Client: The target is N-alpha-acetyltransferase 20 from Dictyostelium discoideum: MTTIRRFVCDDLFKFNNINLDYLTETYYLPFYLQYLSKWPSLLSMAEDVNGKPMGYMIGKAEGEGINWHGHVTAVSVAPEFRRIGLADRLMHILEEGSEKIYDGYFVDLFVRKSNTLAINMYTKFGYSVYRTVIGYYSGDEDALDMRKALPRDVEKKSIIPLKHPVYPTDADL

The starting design is a minibinder of 79 residues: SNAEEVYPGNSPISKILRVLFIIAEKLLPITIKLKKRRDEVREKGDDKKKEEELQRIVQILIDIMDEIVEISFELQKMQ

Structure prediction before any mutation:
Amino acid sequence: MTTIRRFVCDDLFKFNNINLDYLTETYYLPFYLQYLSKWPSLLSMAEDVNGKPMGYMIGKAEGEGINWHGHVTAVSVAPEFRRIGLADRLMHILEEGSEKIYDGYFVDLFVRKSNTLAINMYTKFGYSVYRTVIGYYSGDEDALDMRKALPRDVEKKSIIPLKHPVYPTDADL
Amino acid sequence: SNAEEVYPGNSPISKILRVLFIIAEKLLPITIKLKKRRDEVREKGDDKKKEEELQRIVQILIDIMDEIVEISFELQKMQ
């Protein structure tokens, strides 16, 4: 049985099997403290019956006015626990928190344009491409900004695609 | 320290939040060092008492960081 719970500071020191080196090497540790302190309900840990980490979700709420939204910063599922719908469950918790706790209009995420597998996965979760962000990733690779409207966005204006790509500076990134 | 970027503003609550964040931020490298020392003692395997002492200290530091995070969240709700 899989248990999904809130992420806590102790989890930063227990992630051997879902790549704690990824968290340590990719993101500065105060970065995680910021997320834990500001948006604790948008950070989740998935564990098996023995408390072994299976995956995690890290997200935030950001924006102003009608651009107030939830954001998926990272979602990761350990390789041996993939294909059991865990990513979908983690995304649902973040989407529900973004809607019910933070009153957001939509949820967004960025994905490398070349990452067809992830793009297809997010499309199945109800996300659609809102815009292309030119040169967002290292190696000058473009990002797709994918969005899913929340019920507060009654007219679903937040997911109407932009006509033209943008640069990171134009996107407030 | 990114405390001013994380908790901007001049309210008394914002000032407290920044201090709490700085404390937690300073605890991170100390905790990492102690975990590494604990792991070294554990690998050598000749001083179980020292290993247990290091683990207890590591856990205290983690518990303090979790408490700071929880207090910070409650304070943010007061803004």

How does it sit on the target?

Consultant: Every structure and outcome here is a computed prediction, with no laboratory measurement behind it. The binder uses a loop and two helices. In the loop, Val6 and Tyr7 lie against the target's Lys38. On helix 1, Phe21, Ala24, Leu28 and Ile32 cover a helical patch of target Leu29, Pro30, Leu33 and Gln34, while Thr31 and Lys35 meet target Phe13. On helix 2, Ile62, Met65 and Asp66 gather around target Cys9, Asp10 and Phe13. Further along, Val69, Phe73 and Gln76 reach target Leu36, Pro40 and Ser37, respectively.

Client: What does Y7L do in the binder's loop?

Consultant: Predicted affinity decreases. Tyr7 rests against target Lys38, and with leucine there the model cannot place the binder reliably. A flat aromatic ring may suit the long lysine side chain better than a branched aliphatic group does.

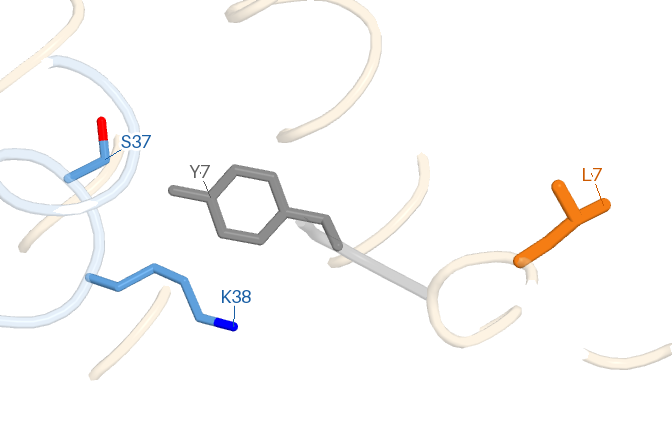
Y7L laid onto the earlier pose near target Ser37 and Lys38, with the old side chain gray, the new one orange and target residues blue. Throughout, dashed lines are the polar contacts of just the one model drawn; the description keeps to bonds found in a majority of the models.

Client: And S72T, on helix 2?

Consultant: The predicted effect is negative. Ser72 only grazes target Ser37, yet the threonine variant has no dependable binding position. So little contact does not explain the result, though threonine's branch next to the backbone is generally less comfortable in a helix.

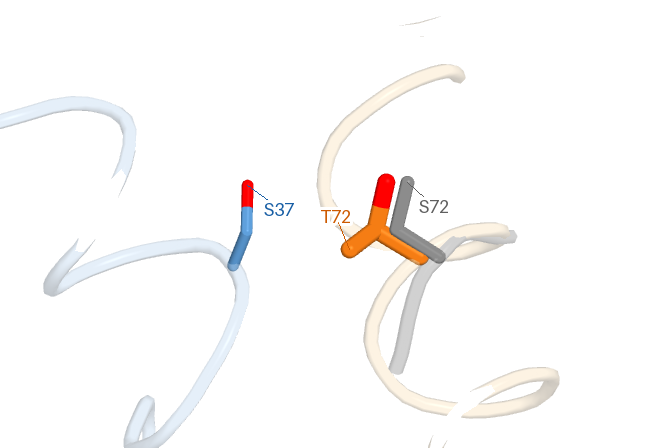
S72T laid onto the earlier pose, beside target Ser37.

Client: How does I62F fare on the same helix?

Consultant: This variant is less likely to bind, by the model. Ile62 fits against target Asp10 and Phe13, whereas phenylalanine leaves the arrangement of the complex uncertain. The ring is also hydrophobic, so its bulk or shape may be the trouble.

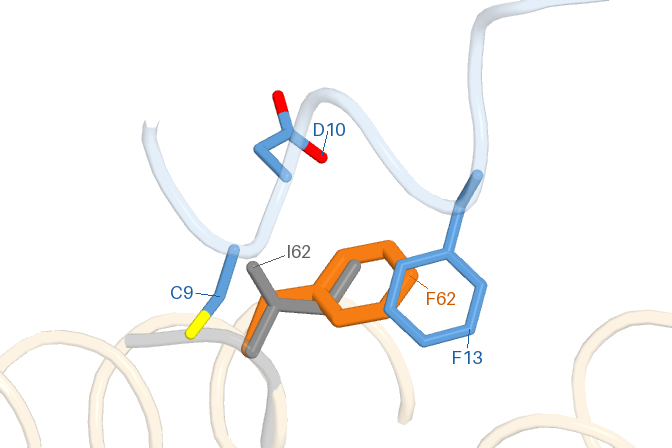
I62F laid onto the earlier pose, with target Cys9, Asp10 and Phe13.

Client: What about L28R, on helix 1?

Consultant: The modelled interaction gets weaker. Leu28 nestles against target Leu29, Pro30 and Leu33, and no convincing placement emerges with arginine. Burying a charge against these nonpolar side chains probably costs hydration and offers little in return.

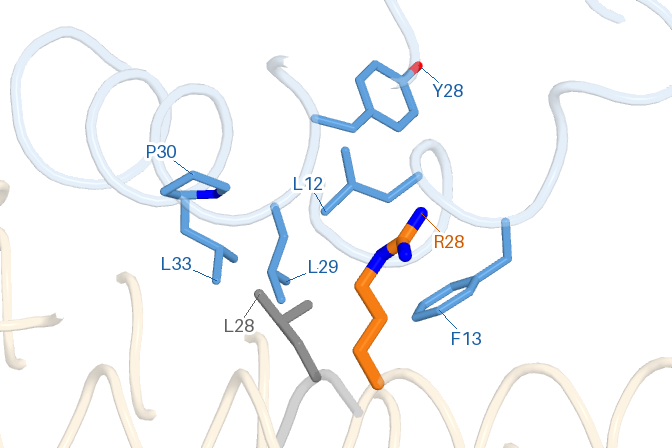
L28R among target residues including Phe13, Leu29, Pro30 and Leu33.

Client: What happens with V69E, on helix 2?

Consultant: It is predicted to be deleterious, so the starting sequence remains the best design so far. Val69 makes a hydrophobic contact with target Leu36. With glutamate the model is unsure where the binder belongs, plausibly because a carboxylate is a poor partner for leucine.

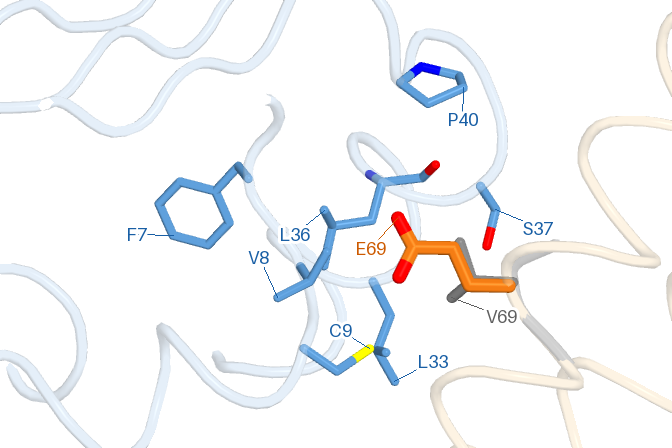
V69E laid onto the earlier pose, near target Cys9, Leu36 and Pro40.

Client: And V6L, in the loop?

Consultant: Predicted affinity increases greatly, and V6L is carried forward. Like valine, Leu6 lies against target Gln34 and Lys38 and makes a backbone hydrogen bond to Lys38. Elsewhere, binder Asn2 now meets target Gln34 and binder Phe21 reaches target Ser37, while binder Ile32 leaves target Leu29. The longer side chain may seat the loop better, although its unchanged partners do not explain so large a gain.

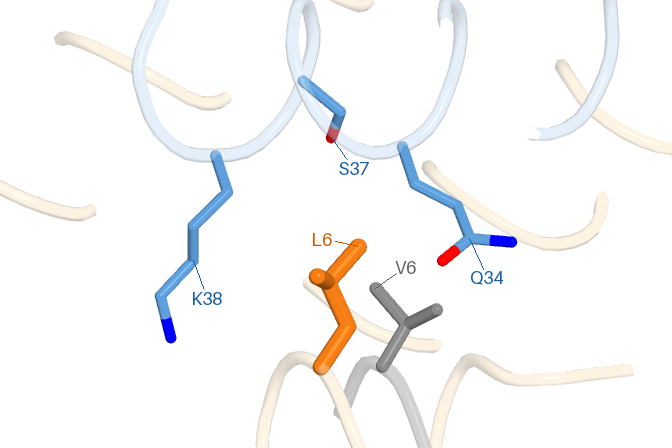
V6L with target Gln34, Ser37 and Lys38.

Client: With Leu6 in place, what does E25R do on helix 1?

Consultant: It is predicted to be neutral and is not kept. Glu25 hardly reaches target Leu33. Arg25 leans on target Pro30, but the binder loses Asn2's contact with target Gln34 and Tyr7's hydrogen bond to target Ser37. The gain and losses may offset each other.

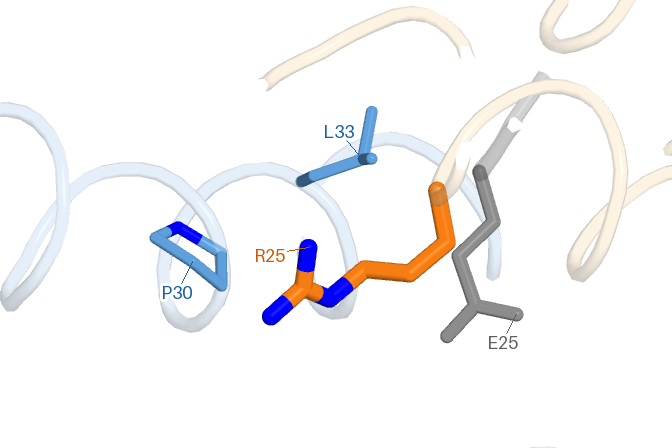
E25R beside target Pro30 and Leu33.

Client: How does L28V compare with the best design so far?

Consultant: The model makes it less likely to bind. Leu28 here spans target Phe13, Leu29, Pro30 and Leu33, while valine reaches only Leu29. Binder Ile32 regains that same leucine, but the loop loses the Asn2 contact and Tyr7's hydrogen bond to target Ser37. Together with L28R, this suggests that position 28 needs both reach and nonpolar character.

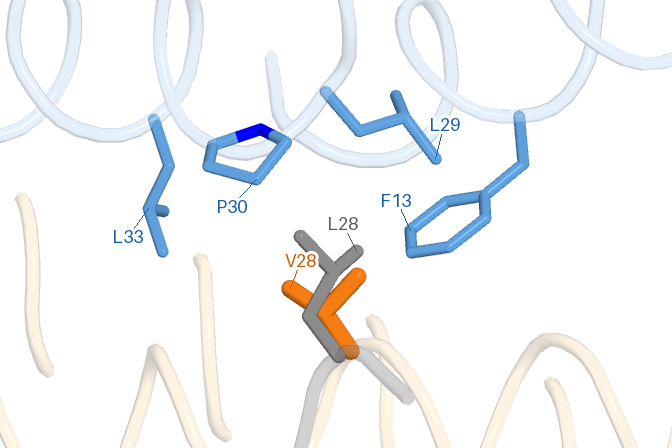
L28V with target Phe13, Leu29, Pro30 and Leu33.

Client: What is the effect of V69Y?

Consultant: The predicted effect is strongly negative. Val69 is tucked against target Cys9 and Leu36, and the tyrosine variant finds no trustworthy fit. There may be too little room for a ring. Since glutamate also fares poorly, a compact hydrophobic residue seems best suited here.

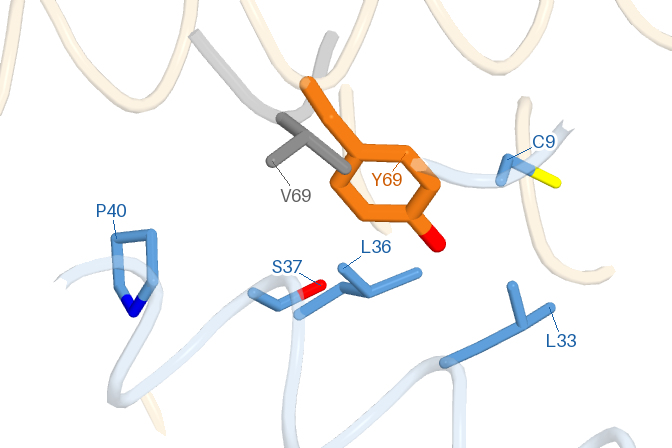
V69Y near target Cys9, Leu33, Leu36, Ser37 and Pro40.

Client: And I62L?

Consultant: The modelled interaction gets much stronger, so I62L joins V6L. Ile62 touches target Asp10 and Phe13, whereas Leu62 touches Cys9 and Asp10. Binder Ile32 picks up target Phe13 and Leu29, and binder Lys35 forms a salt bridge with target Asp10. Binder Met65 loses target Phe13, and Asn2 loses target Gln34. Moving the side chain's branch outward, without phenylalanine's bulk, may let both helices settle more favorably.

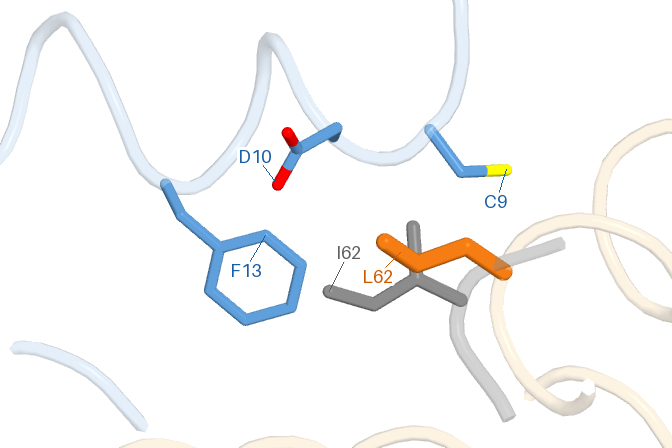
I62L with target Cys9, Asp10 and Phe13.

Client: What does A24L do on helix 1?

Consultant: This mutation is predicted to be beneficial and becomes part of the best design so far. Ala24 just brushes target Leu33, while leucine presses against it. Binder Leu28 also gains Leu33 while giving up target Phe13, and binder Asn2 returns to target Gln34. The larger side chain probably fills spare room over a hydrophobic surface.

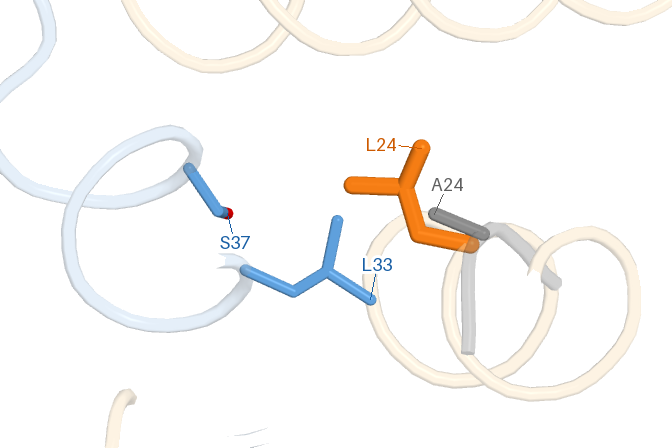
A24L beside target Leu33 and Ser37.

Client: How about N2G, near the binder's N-terminus?

Consultant: Predicted affinity is essentially unchanged, and Asn2 stays. Asparagine rests on target Gln34, which glycine scarcely reaches. That contact comes and goes among the variants and appears to contribute little.

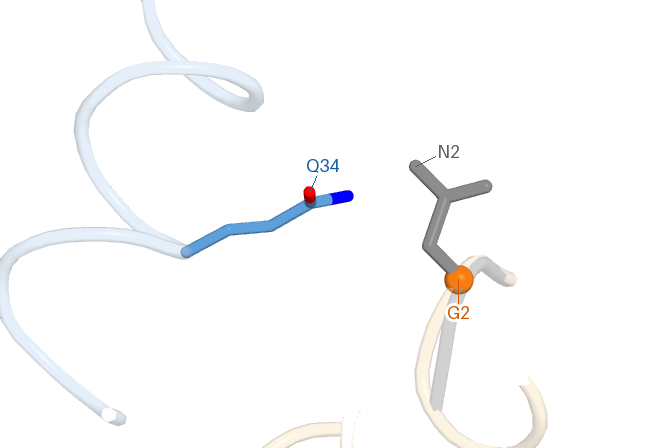
N2G next to target Gln34.

Client: And P29A, in the binder's helix 1?

Consultant: The predicted effect is neutral, so the proline is retained. Neither residue has a consistent contact with the target, though neighboring binder Leu28 trades target Pro30 for Phe13. Alanine usually suits a helix better than proline, but no advantage shows at this modelled interface.

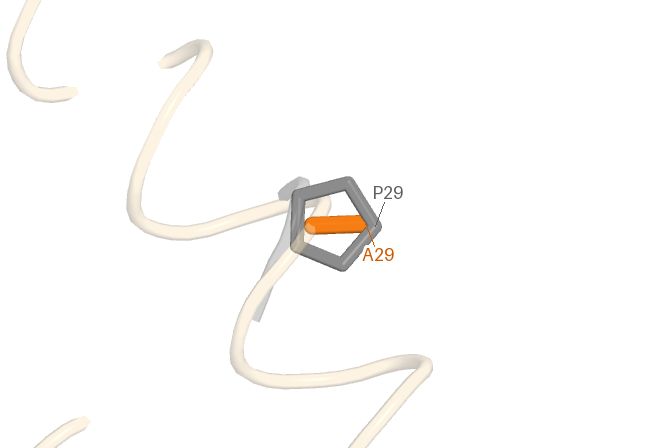
P29A, with no target residue close enough to be drawn.

Client: What happens with F73I, on helix 2?

Consultant: Predicted affinity decreases. Isoleucine still meets target Pro40, as phenylalanine does. However, binder Val69 loses that proline, and binder Gln76 loses both its packing against target Lys38 and its hydrogen bond to that residue's backbone. Branching close to the backbone may shift how this end of the helix lies.

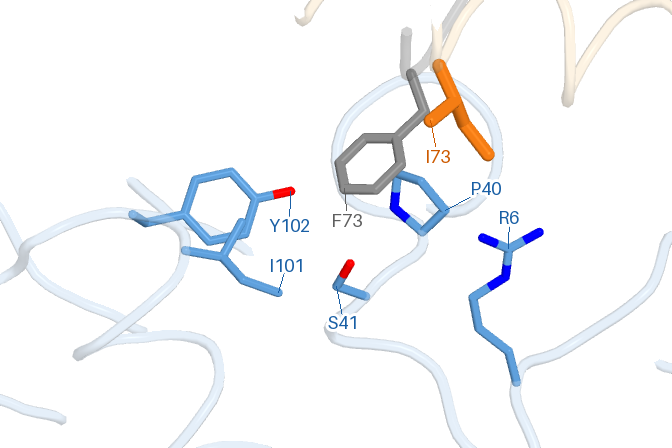
F73I with target Arg6, Pro40, Ser41, Ile101 and Tyr102.

Client: What about Y7N?

Consultant: By the model, this variant is far less likely to bind. In the best design so far, Tyr7 lies along target Lys38 and hydrogen bonds to target Ser37, including its backbone. Asparagine makes no lasting contact. Binder Asn2 and Leu6 also let go of target Gln34, and Leu6 loses its backbone hydrogen bond to Lys38. Taken with Y7L, this suggests that tyrosine's ring and hydroxyl anchor the loop.

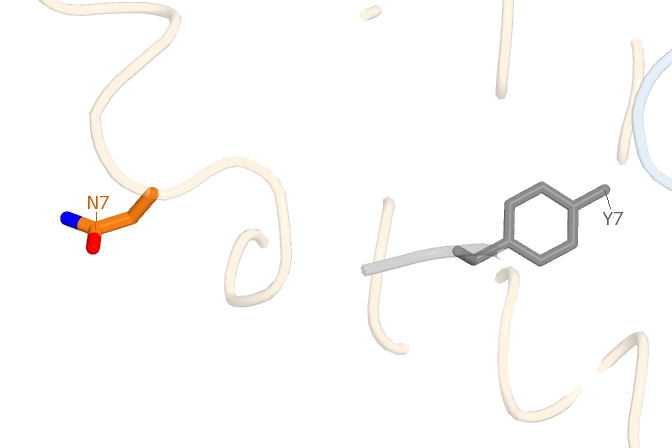
Y7N with the old binder laid onto the new pose and no target residue close enough to be drawn.

Client: And F73Q?

Consultant: The modelled interaction stays about as strong, and Phe73 is kept. Glutamine preserves the contact with target Pro40 and adds hydrogen bonds to target Arg6 and Ser41. In exchange, binder Glu70 loses its salt bridge with Arg6, and binder Val69 loses Pro40. The new polar contacts may compensate in a way isoleucine cannot, so an aromatic ring seems optional here.

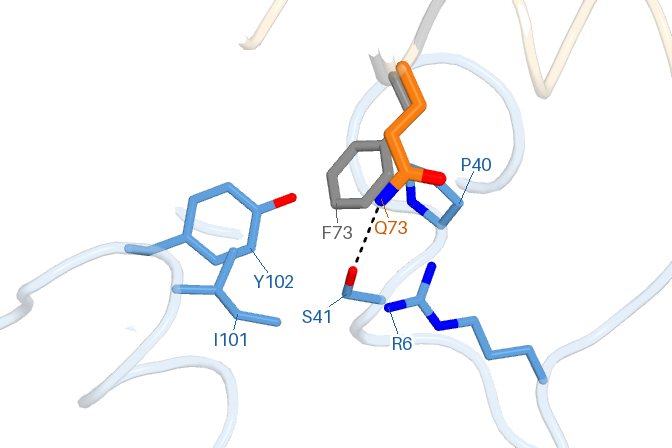
F73Q with target Arg6, Pro40, Ser41, Ile101 and Tyr102.

Client: Which design is best overall?

Consultant: The V6L/A24L/I62L variant, whose interface is modelled with confidence and whose predicted affinity is far above that of the start: SNAEELYPGNSPISKILRVLFIILEKLLPITIKLKKRRDEVREKGDDKKKEEELQRIVQILLDIMDEIVEISFELQKMQ

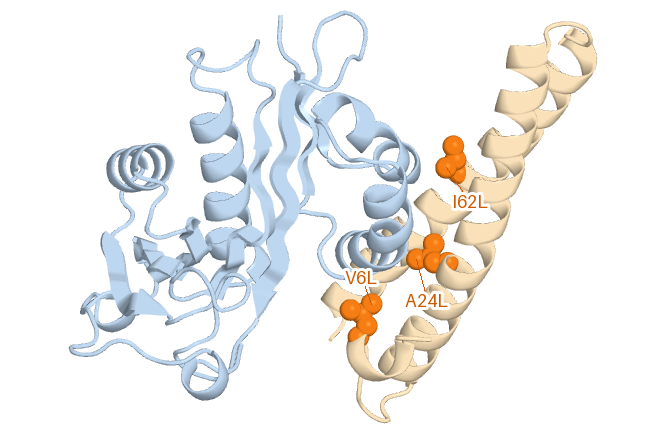
The whole final complex, with the target pale blue, the binder pale orange and the V6L/A24L/I62L side chains as orange spheres.

Client: What does this target want from a binder?

Consultant: The predictions favor hydrophobic side chains of well-matched size and shape, bordered by polar contacts. On helix 1, that means leucines at 24 and 28, which join Phe21 and Ile32 over the target's Leu29, Pro30 and Leu33 patch. On helix 2, they favor leucine at 62 against target Cys9 and Asp10, and a compact valine at 69 against target Leu36 and Pro40. Position 73 accepts phenylalanine or glutamine. In the loop, they favor leucine at 6 and tyrosine at 7, holding target Gln34, Ser37 and Lys38.

The best design also has salt bridges from Lys35 to target Asp10 and from Glu70 to target Arg6, plus hydrogen bonds from Asp66 and Gln76 to the target's backbone, though no variant tests those positions directly. The mutations tried at binder positions 2, 25 and 29 make little predicted difference.

The predictions argue against charge at 28 or 69, aromatic bulk at 62 or 69, a shorter side chain at 28, and replacing Tyr7. They also disfavor threonine at 72 and isoleucine at 73, both of which branch next to the helix backbone.